The target was a bacterial protein containing a DUF1801 domain. The site was a surface of strands and adjoining loops, approached by a helical minibinder of 93 residues. All structures and binding outcomes described here were predicted by computation, and none came from an experiment.

Target sequence: MRSEKSRAPEVDAYIAAFPPEVRARLSVVRDLIRSLVPEATEVISYGIPTFDLHGHLVHFAGYARHIGFYPTSSGIEHFRDRLTGYKSARGSVQFSHDEPLPVDLIREIVLFRKTENQDKSSQKQSHSAPQR

Starting binder sequence: MLTEKQIEKIGAVLKRVLSKLLKKGGKIKNLKAVEEFVEFMKAVMPFLPEDDEEDIVIKFAINFLKELGFSKKDYEKVKKQLKKEFKEVLKEN

A model of the two together, with the target as the first chain:
Amino acid sequence: MRSEKSRAPEVDAYIAAFPPEVRARLSVVRDLIRSLVPEATEVISYGIPTFDLHGHLVHFAGYARHIGFYPTSSGIEHFRDRLTGYKSARGSVQFSHDEPLPVDLIREIVLFRKTENQDKSSQKQSHSAPQR
Amino acid sequence: MLTEKQIEKIGAVLKRVLSKLLKKGGKIKNLKAVEEFVEFMKAVMPFLPEDDEEDIVIKFAINFLKELGFSKKDYEKVKKQLKKEFKEVLKEN
């Protein structure tokens, strides 16, 4: 895969608006996702950083006390056993600024979502009346 | 702290108010986007700071409408309507 999307200036601006320690953490999440899914389009959607790959892949946002990570309900449900140590809901999880970012877990979730969206894209290219 | 019941009610208000605006504006093809936005908001709401939930949800909704090209006049009307309806949902605790 040689396709790599450029950094979106709007996401640069979003991150720059935070205190330095939150900026660093947001940059870790951003750069990790960019490295895992270089073909994803980086945009601002709903006012927060979003990666698109055949639809929304993940969103993430900075808050005063945590990063919100939004990999959709399937991204949360698939990893439920790994998320028990975090505040999570149907489609979201919090990563407290007081704890190290779980880089390995974020990587696994993003890769799962990448595969999920690629599979949906392949099904969209097939017959419009799927048997399921 | 928002309860599951409050989250569902806020989601229903969002879906109804935003869908009505899209239909009035001739953007019926974007109604699926409203459903996607509402599911995103329901995912976000449990993490919002207490006492700021209403304002933050409205801010997300306004950004969604701006992305669809609605005017300031349109989303200011939606802002007022959402404030009124969310106040009723939150009053029931």
């Amino acid at each position: 895969m040689r396709s790599e999307k450029s950094r979106a200036p709007e996401v640069d601006a979003y991150i720059a608006a935070f205190p330095p320690e939150v900026r660093a953490r947001l940059s870790v999440v951003r750069d990790l996702i960019r490295s895992l899914v270089p073909e994803a389009t980086e945009v601002i959607s709903y006012g927060i950083p979003t990666f698109d790959l055949h639809g929304h892949l993940v969103h993430f946002a900075g808050y005063a006390r945590h990063i919100g990570f939004y990999p959709t309900s399937s991204g949360i449900e698939h990893f439920r056993d790994r998320l028990t140590g975090y505040k999570s809901a149907r489609g979201s999880v919090q990563f407290s600024h007081d704890e190290p970012l779980p880089v390995d877990l974020i990587r696994e979730i993003v890769l799962f979502r990448k595969t999920e969206n690629q599979d949906k894209s392949s099904q969209k290219q097939s017959h419009s009346a799927p048997q399921r | 702290m928002l309860t599951e019941k409050q989250i569902e009610k806020i989601g229903a208000v969002l879906k109804r108010v935003l869908s009505k605006l899209l239909k009035k504006g001739g953007k019926i093809k974007n109604l699926k986007a409203v459903e996607e936005f509402v599911e995103f908001m329901k995912a976000v709401m449990p993490f919002l700071p207490e006492d700021d939930e209403e304002d933050i949800v409205i801010k997300f909704a306004i950004n969604f409408l701006k992305e669809l090209g609605f005017s300031k006049k349109d989303y200011e009307k939606v802002k007022k309507q959402l404030k009124k309806e969310f106040k009723e949902v939150l009053k029931e605790n």

In the starting model, the binder's second and third helices gathered Phe37, Phe40, Phe60, Asn63 and Phe64 around target Tyr46. In the loop between these helices, binder Phe47 lay along the target stretch from Lys87 to Gln94. Each candidate was made from, and compared with, the best design up to that point, called the working design.

E8D in the binder was predicted to leave binding about on par with the starting design. Glu8, in the first helix, had formed a salt bridge with target Arg90, whereas the shorter aspartate made no steady contact. Binder Lys42 also ceased to lie near that arginine, so a lost repulsion may have offset the lost attraction. Glu8 was retained.

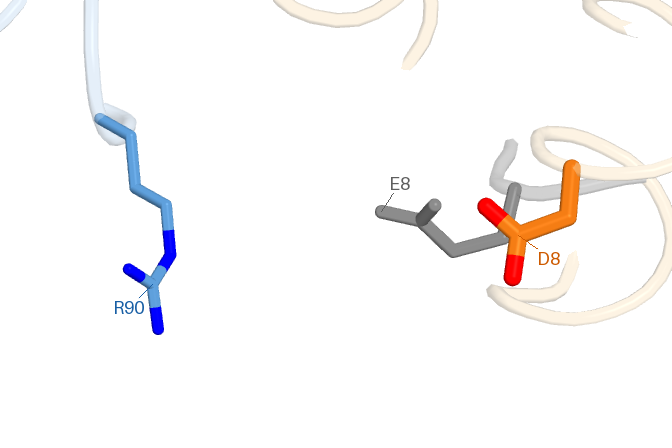
E8D beside target Arg90, with the old side chain in gray, the new one in orange and the target in blue. Throughout, dashed lines are the polar contacts of just the one model drawn; the discussion ignores those that don't recur across predictions.

F40K/F47Y, compared with the working design, was predicted to reduce affinity greatly. Phe40 had rested against target Tyr46, Ile48, His59 and Tyr70, and Phe47 against the Lys87 stretch, but the candidate could not be placed reliably. A charge in that largely aromatic patch was a plausible cause, although the two replacements were not separated. Both were discarded.

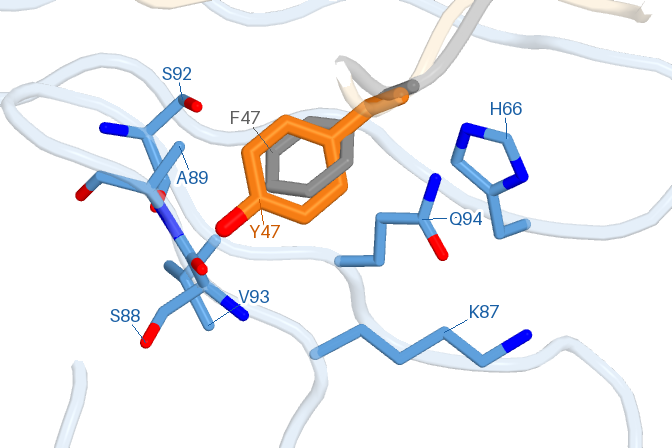
F47Y, laid onto the earlier pose, near target His66, Lys87 to Ala89 and Ser92 to Gln94.

The sequence containing K42Y bound far more tightly in the model. In the second helix, Lys42 had held a positive charge near target Arg90; the neutral tyrosine packed against it instead. Binder Glu39 gained a salt bridge to Arg90, and Ala43 a backbone hydrogen bond. Relief of repulsion probably helped the arginine settle against this helix. The candidate became the working design.

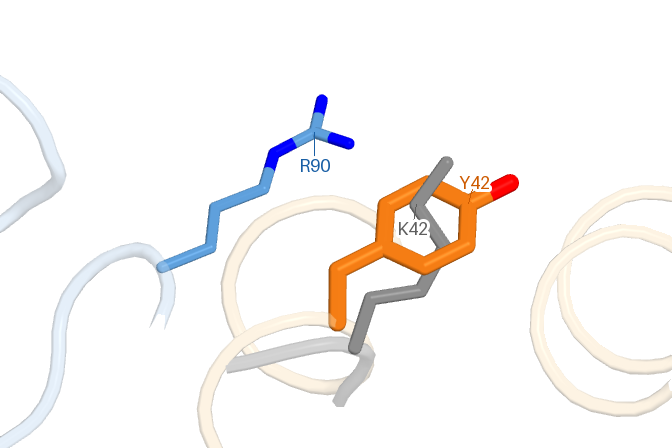
K42Y beside target Arg90.

For the F47L/I56E variant, binding was expected to be stronger. Leu47 kept the phenylalanine's contacts with target Lys87, Ser88, Ala89 and Gln94, added Ser92 and Val93, and formed a backbone hydrogen bond to Gln94. In the third helix, Glu56 only grazed target Tyr63, where isoleucine had made no steady contact. The contacts suggested a better fit for leucine without isolating its effect, and both replacements were carried forward.

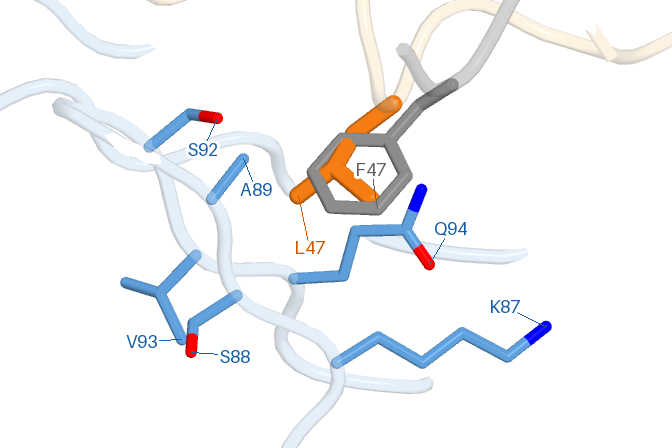
F47L against target Lys87 to Ala89 and Ser92 to Gln94.

F64Y gave a binder likely to be on par with the working design. Either ring at this third-helix position packed against target Tyr46, and the added hydroxyl found no evident partner. Phe64 stayed.

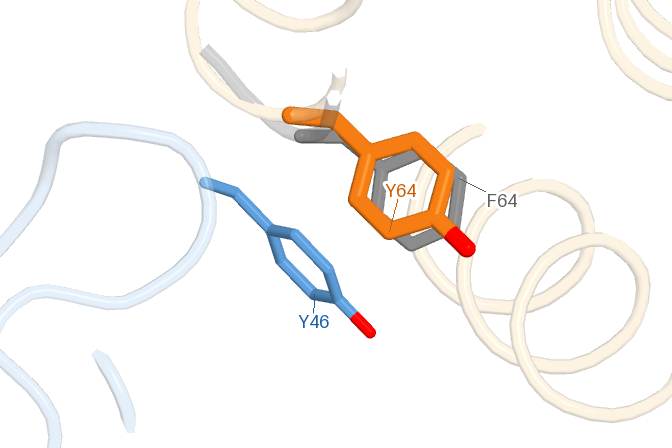
F64Y beside target Tyr46.

F40T was predicted to lower affinity sharply. Of the four target residues touched by Phe40, threonine reached only Tyr46, giving up Ile48, His59 and Tyr70. The small side chain apparently left the patch unfilled, despite a new contact between binder Leu48 and target Tyr63. It was not adopted.

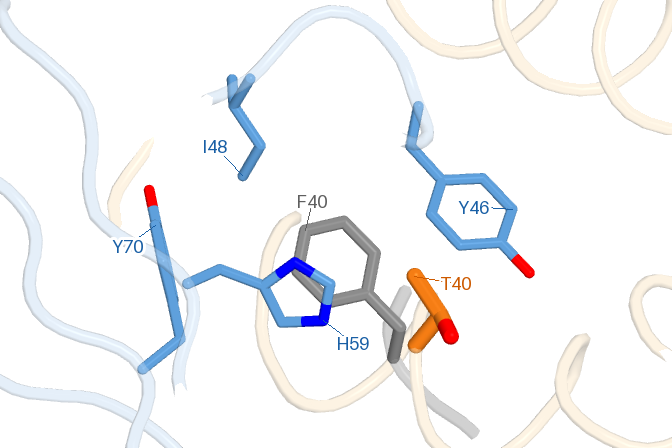
F40T among target Tyr46, Ile48, His59 and Tyr70.

The sequence containing F40Y was computed to bind far more loosely. No trustworthy arrangement of the complex emerged, so the new contacts were unknown. Since tyrosine adds only a hydroxyl, the space around the Phe40 ring may have been too tight or lacked a suitable hydrogen-bonding partner. Phenylalanine was kept.

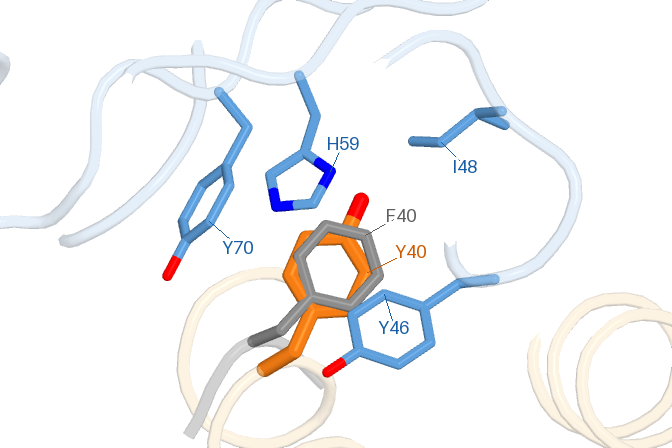
F40Y with target Tyr46, Ile48, His59 and Tyr70.

For the F37L variant, weaker binding was expected. Leucine at this second-helix position still touched target Tyr46, but binder Phe40 lost contact with target Ile48, while binder Val44 gained one with target Ser92. The Phe37 ring may therefore have helped to seat its neighbors, and it was retained.

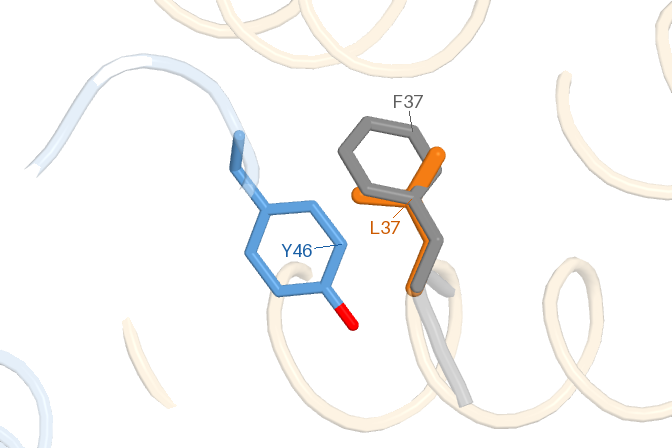
F37L beside target Tyr46.

F60W/E67R made what was likely a much poorer binder. In the third helix, Phe60 had packed against target Tyr46 and Ile48, while Glu67 had touched Ser45 and hydrogen-bonded to the backbone of Tyr46 and Gly47. The candidate's position on the target was uncertain. Extra bulk, the loss of a hydrogen-bond acceptor, or both could have been responsible, and the pair was dropped.

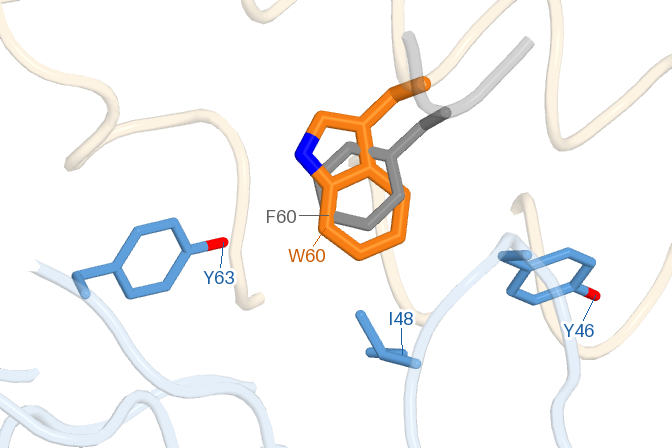
F60W, laid onto the earlier pose, near target Tyr46, Ile48 and Tyr63.

Y42K/L47F was predicted to reduce affinity greatly. Tyr42 had been only brushing target Arg90, but lysine restored a like charge there. Phe47 touched just Ser92 and Gln94 of the target and lacked the backbone hydrogen bond made by Leu47. The result agreed with the earlier gains at these positions, and neither reversion was kept.

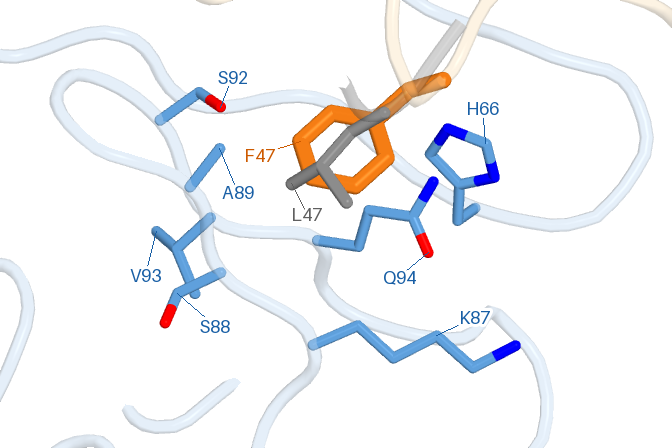
L47F near target His66, Lys87 to Ala89 and Ser92 to Gln94.

The sequence containing A43G/E88K was modelled as binding more tightly. Ala43, in the second helix, had packed on target Gly91; glycine formed a backbone-to-backbone hydrogen bond with it and preserved the bond to Ser92. Removing the methyl group may have allowed a closer approach. Binder position 88, in the fourth helix, made no steady contact before or after, although an effect of its charge reversal could not be excluded. This became the working design.

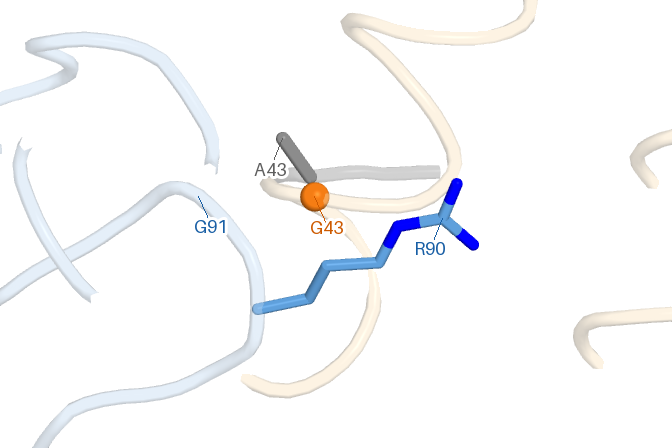
A43G beside target Arg90 and Gly91.

For the F60L variant, binding was expected to be much weaker. Leucine scarcely reached target Tyr46 and lost Ile48, both of which Phe60 had packed against. Binder Leu47 also shifted away from target Lys87 and Ser88. The smaller side chain seemed unable to support the same fit, so Phe60 remained.

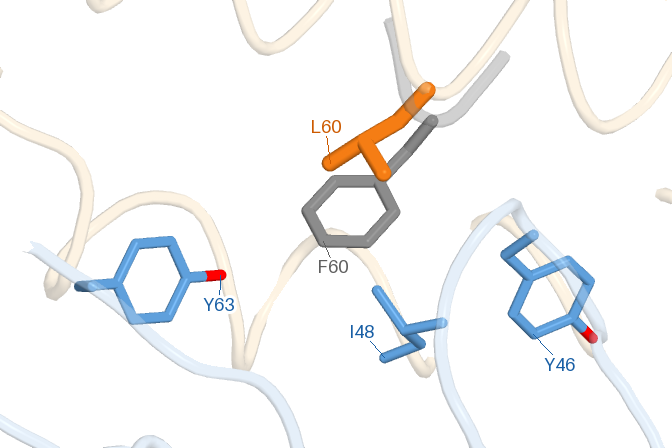
F60L near target Tyr46, Ile48 and Tyr63.

P46I/L47F in the binder's loop likely gave a poorer binder. Ile46 made only glancing contact with target Ala89, on which proline had rested, and Phe47 lost the contact with Ser92 and the hydrogen bond to Gln94. Binder Gly43 exchanged its backbone bond to target Gly91 for one to Arg90, suggesting a shifted fit. The working design stood.

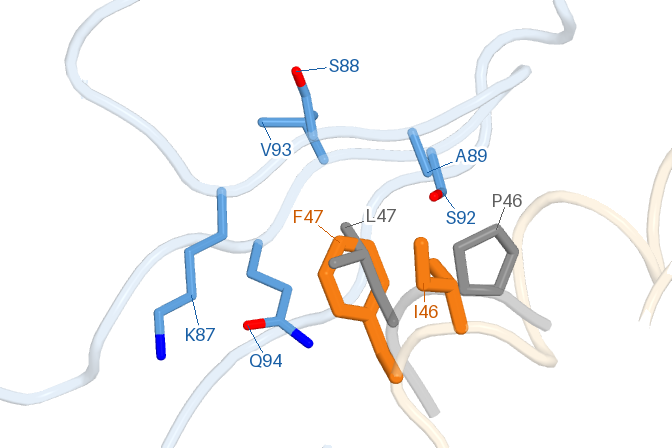
P46I/L47F along target Lys87 to Ala89 and Ser92 to Gln94.

F37L/E67L was predicted to cut affinity substantially. Phe37 had packed on target Tyr46, and Glu67 had hydrogen-bonded to Ser45 and the Tyr46 backbone; the candidate yielded no dependable model of the complex. F37L alone had been less damaging in an earlier working design, so losing the glutamate's polar group probably added to the cost. Neither replacement was kept.

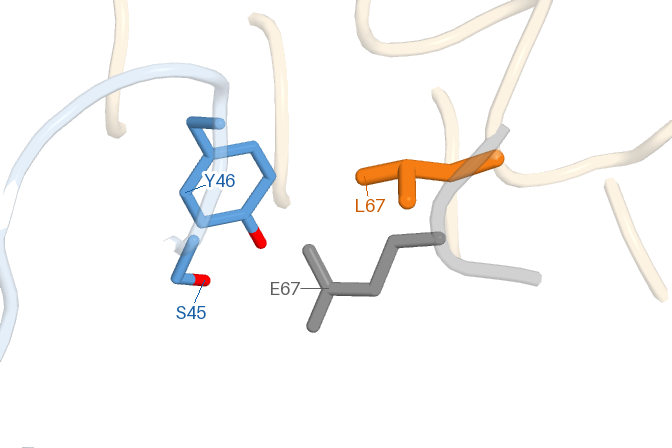
E67L beside target Ser45 and Tyr46.

The sequence containing F40L bound far more loosely in the prediction. Leucine preserved contact with target Tyr46, His59 and Tyr70 but not Ile48, and binder Gly43 again switched from target Gly91 to Arg90. Hydrophobicity alone was apparently insufficient without the ring's size and flat shape. Phe40 was retained.

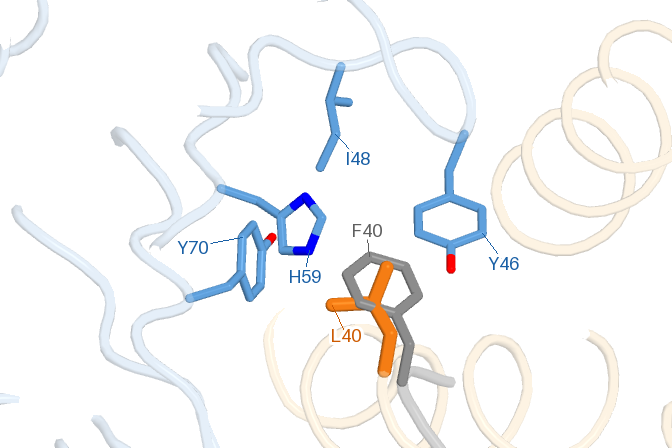
F40L among target Tyr46, Ile48, His59 and Tyr70.

For the F37W/F64W variant, much weaker binding was expected. Both tryptophans packed on target Tyr46, as the phenylalanines had, and position 37 gained a backbone hydrogen bond to it. However, binder Gly43 lost its bond to target Gly91, and Leu47 lost target Lys87 and Ser92. The larger rings may together have displaced the binder, and they were not adopted.

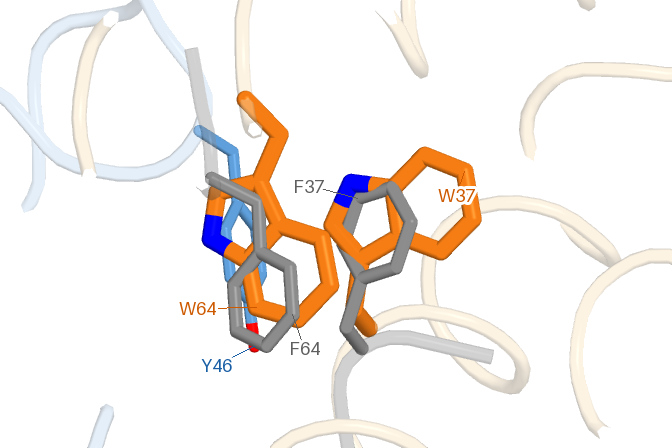
F37W/F64W around target Tyr46.

P46Q/L47F was likely a poorer binder than the working design. Gln46 preserved proline's contact with target Ala89, but Phe47 again lacked the Ser92 contact and the Gln94 hydrogen bond. As with P46I/L47F, the cost could have come from the phenylalanine, from losing proline's restraint on the loop, or from both. The pair was set aside.

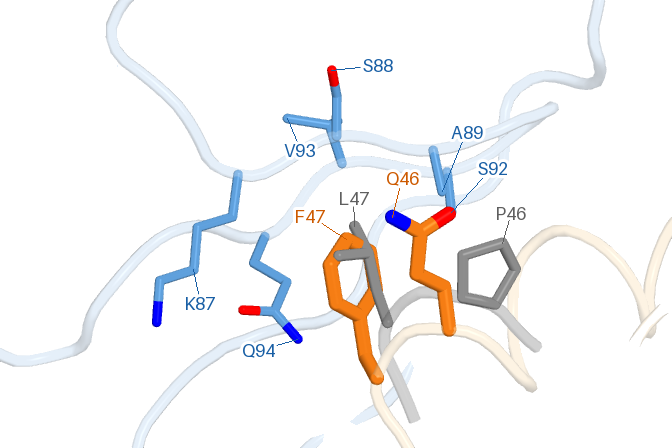
P46Q/L47F along target Lys87 to Ala89 and Ser92 to Gln94.

The best design overall thus carried K42Y/A43G/F47L/I56E/E88K. It was predicted to bind far better than the starting design, with a confidently modelled interface.

Final binder sequence: MLTEKQIEKIGAVLKRVLSKLLKKGGKIKNLKAVEEFVEFMYGVMPLLPEDDEEDEVIKFAINFLKELGFSKKDYEKVKKQLKKEFKKVLKEN

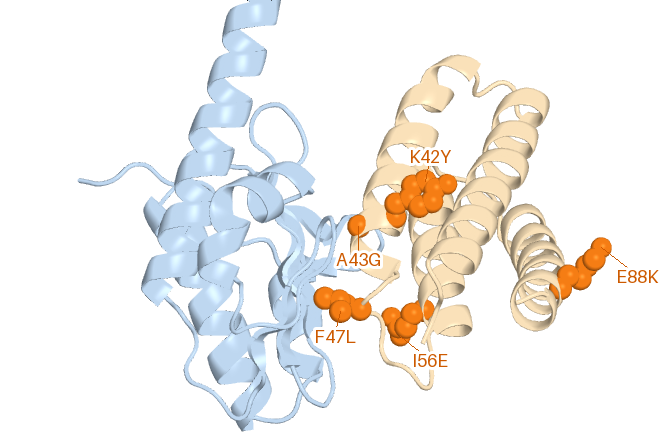
The final complex, with the target in pale blue, the binder in pale orange and side chains differing from the start as orange spheres.

For this target, the predictions favored a close-fitting set of binder phenylalanines around target Tyr46. Phe40, which also reached target Ile48, His59 and Tyr70, tolerated none of the alternatives tried, whether smaller or hydroxylated. Phe60 and Phe37 both outperformed leucine, while position 64 accepted tyrosine. Candidates with tryptophan in this cluster fared poorly, as did those lacking Glu67, the hydrogen-bond partner of target Ser45 and the Tyr46 backbone, although each carried two replacements.

Near target Arg90, the predictions favored neutral tyrosine over positively charged lysine at binder position 42, with Glu39 supplying a salt bridge. On the less direct evidence of paired replacements, they also favored Gly43 against target Gly91, Pro46 against Ala89, and leucine rather than an aromatic ring at position 47, along the stretch from Lys87 to Gln94.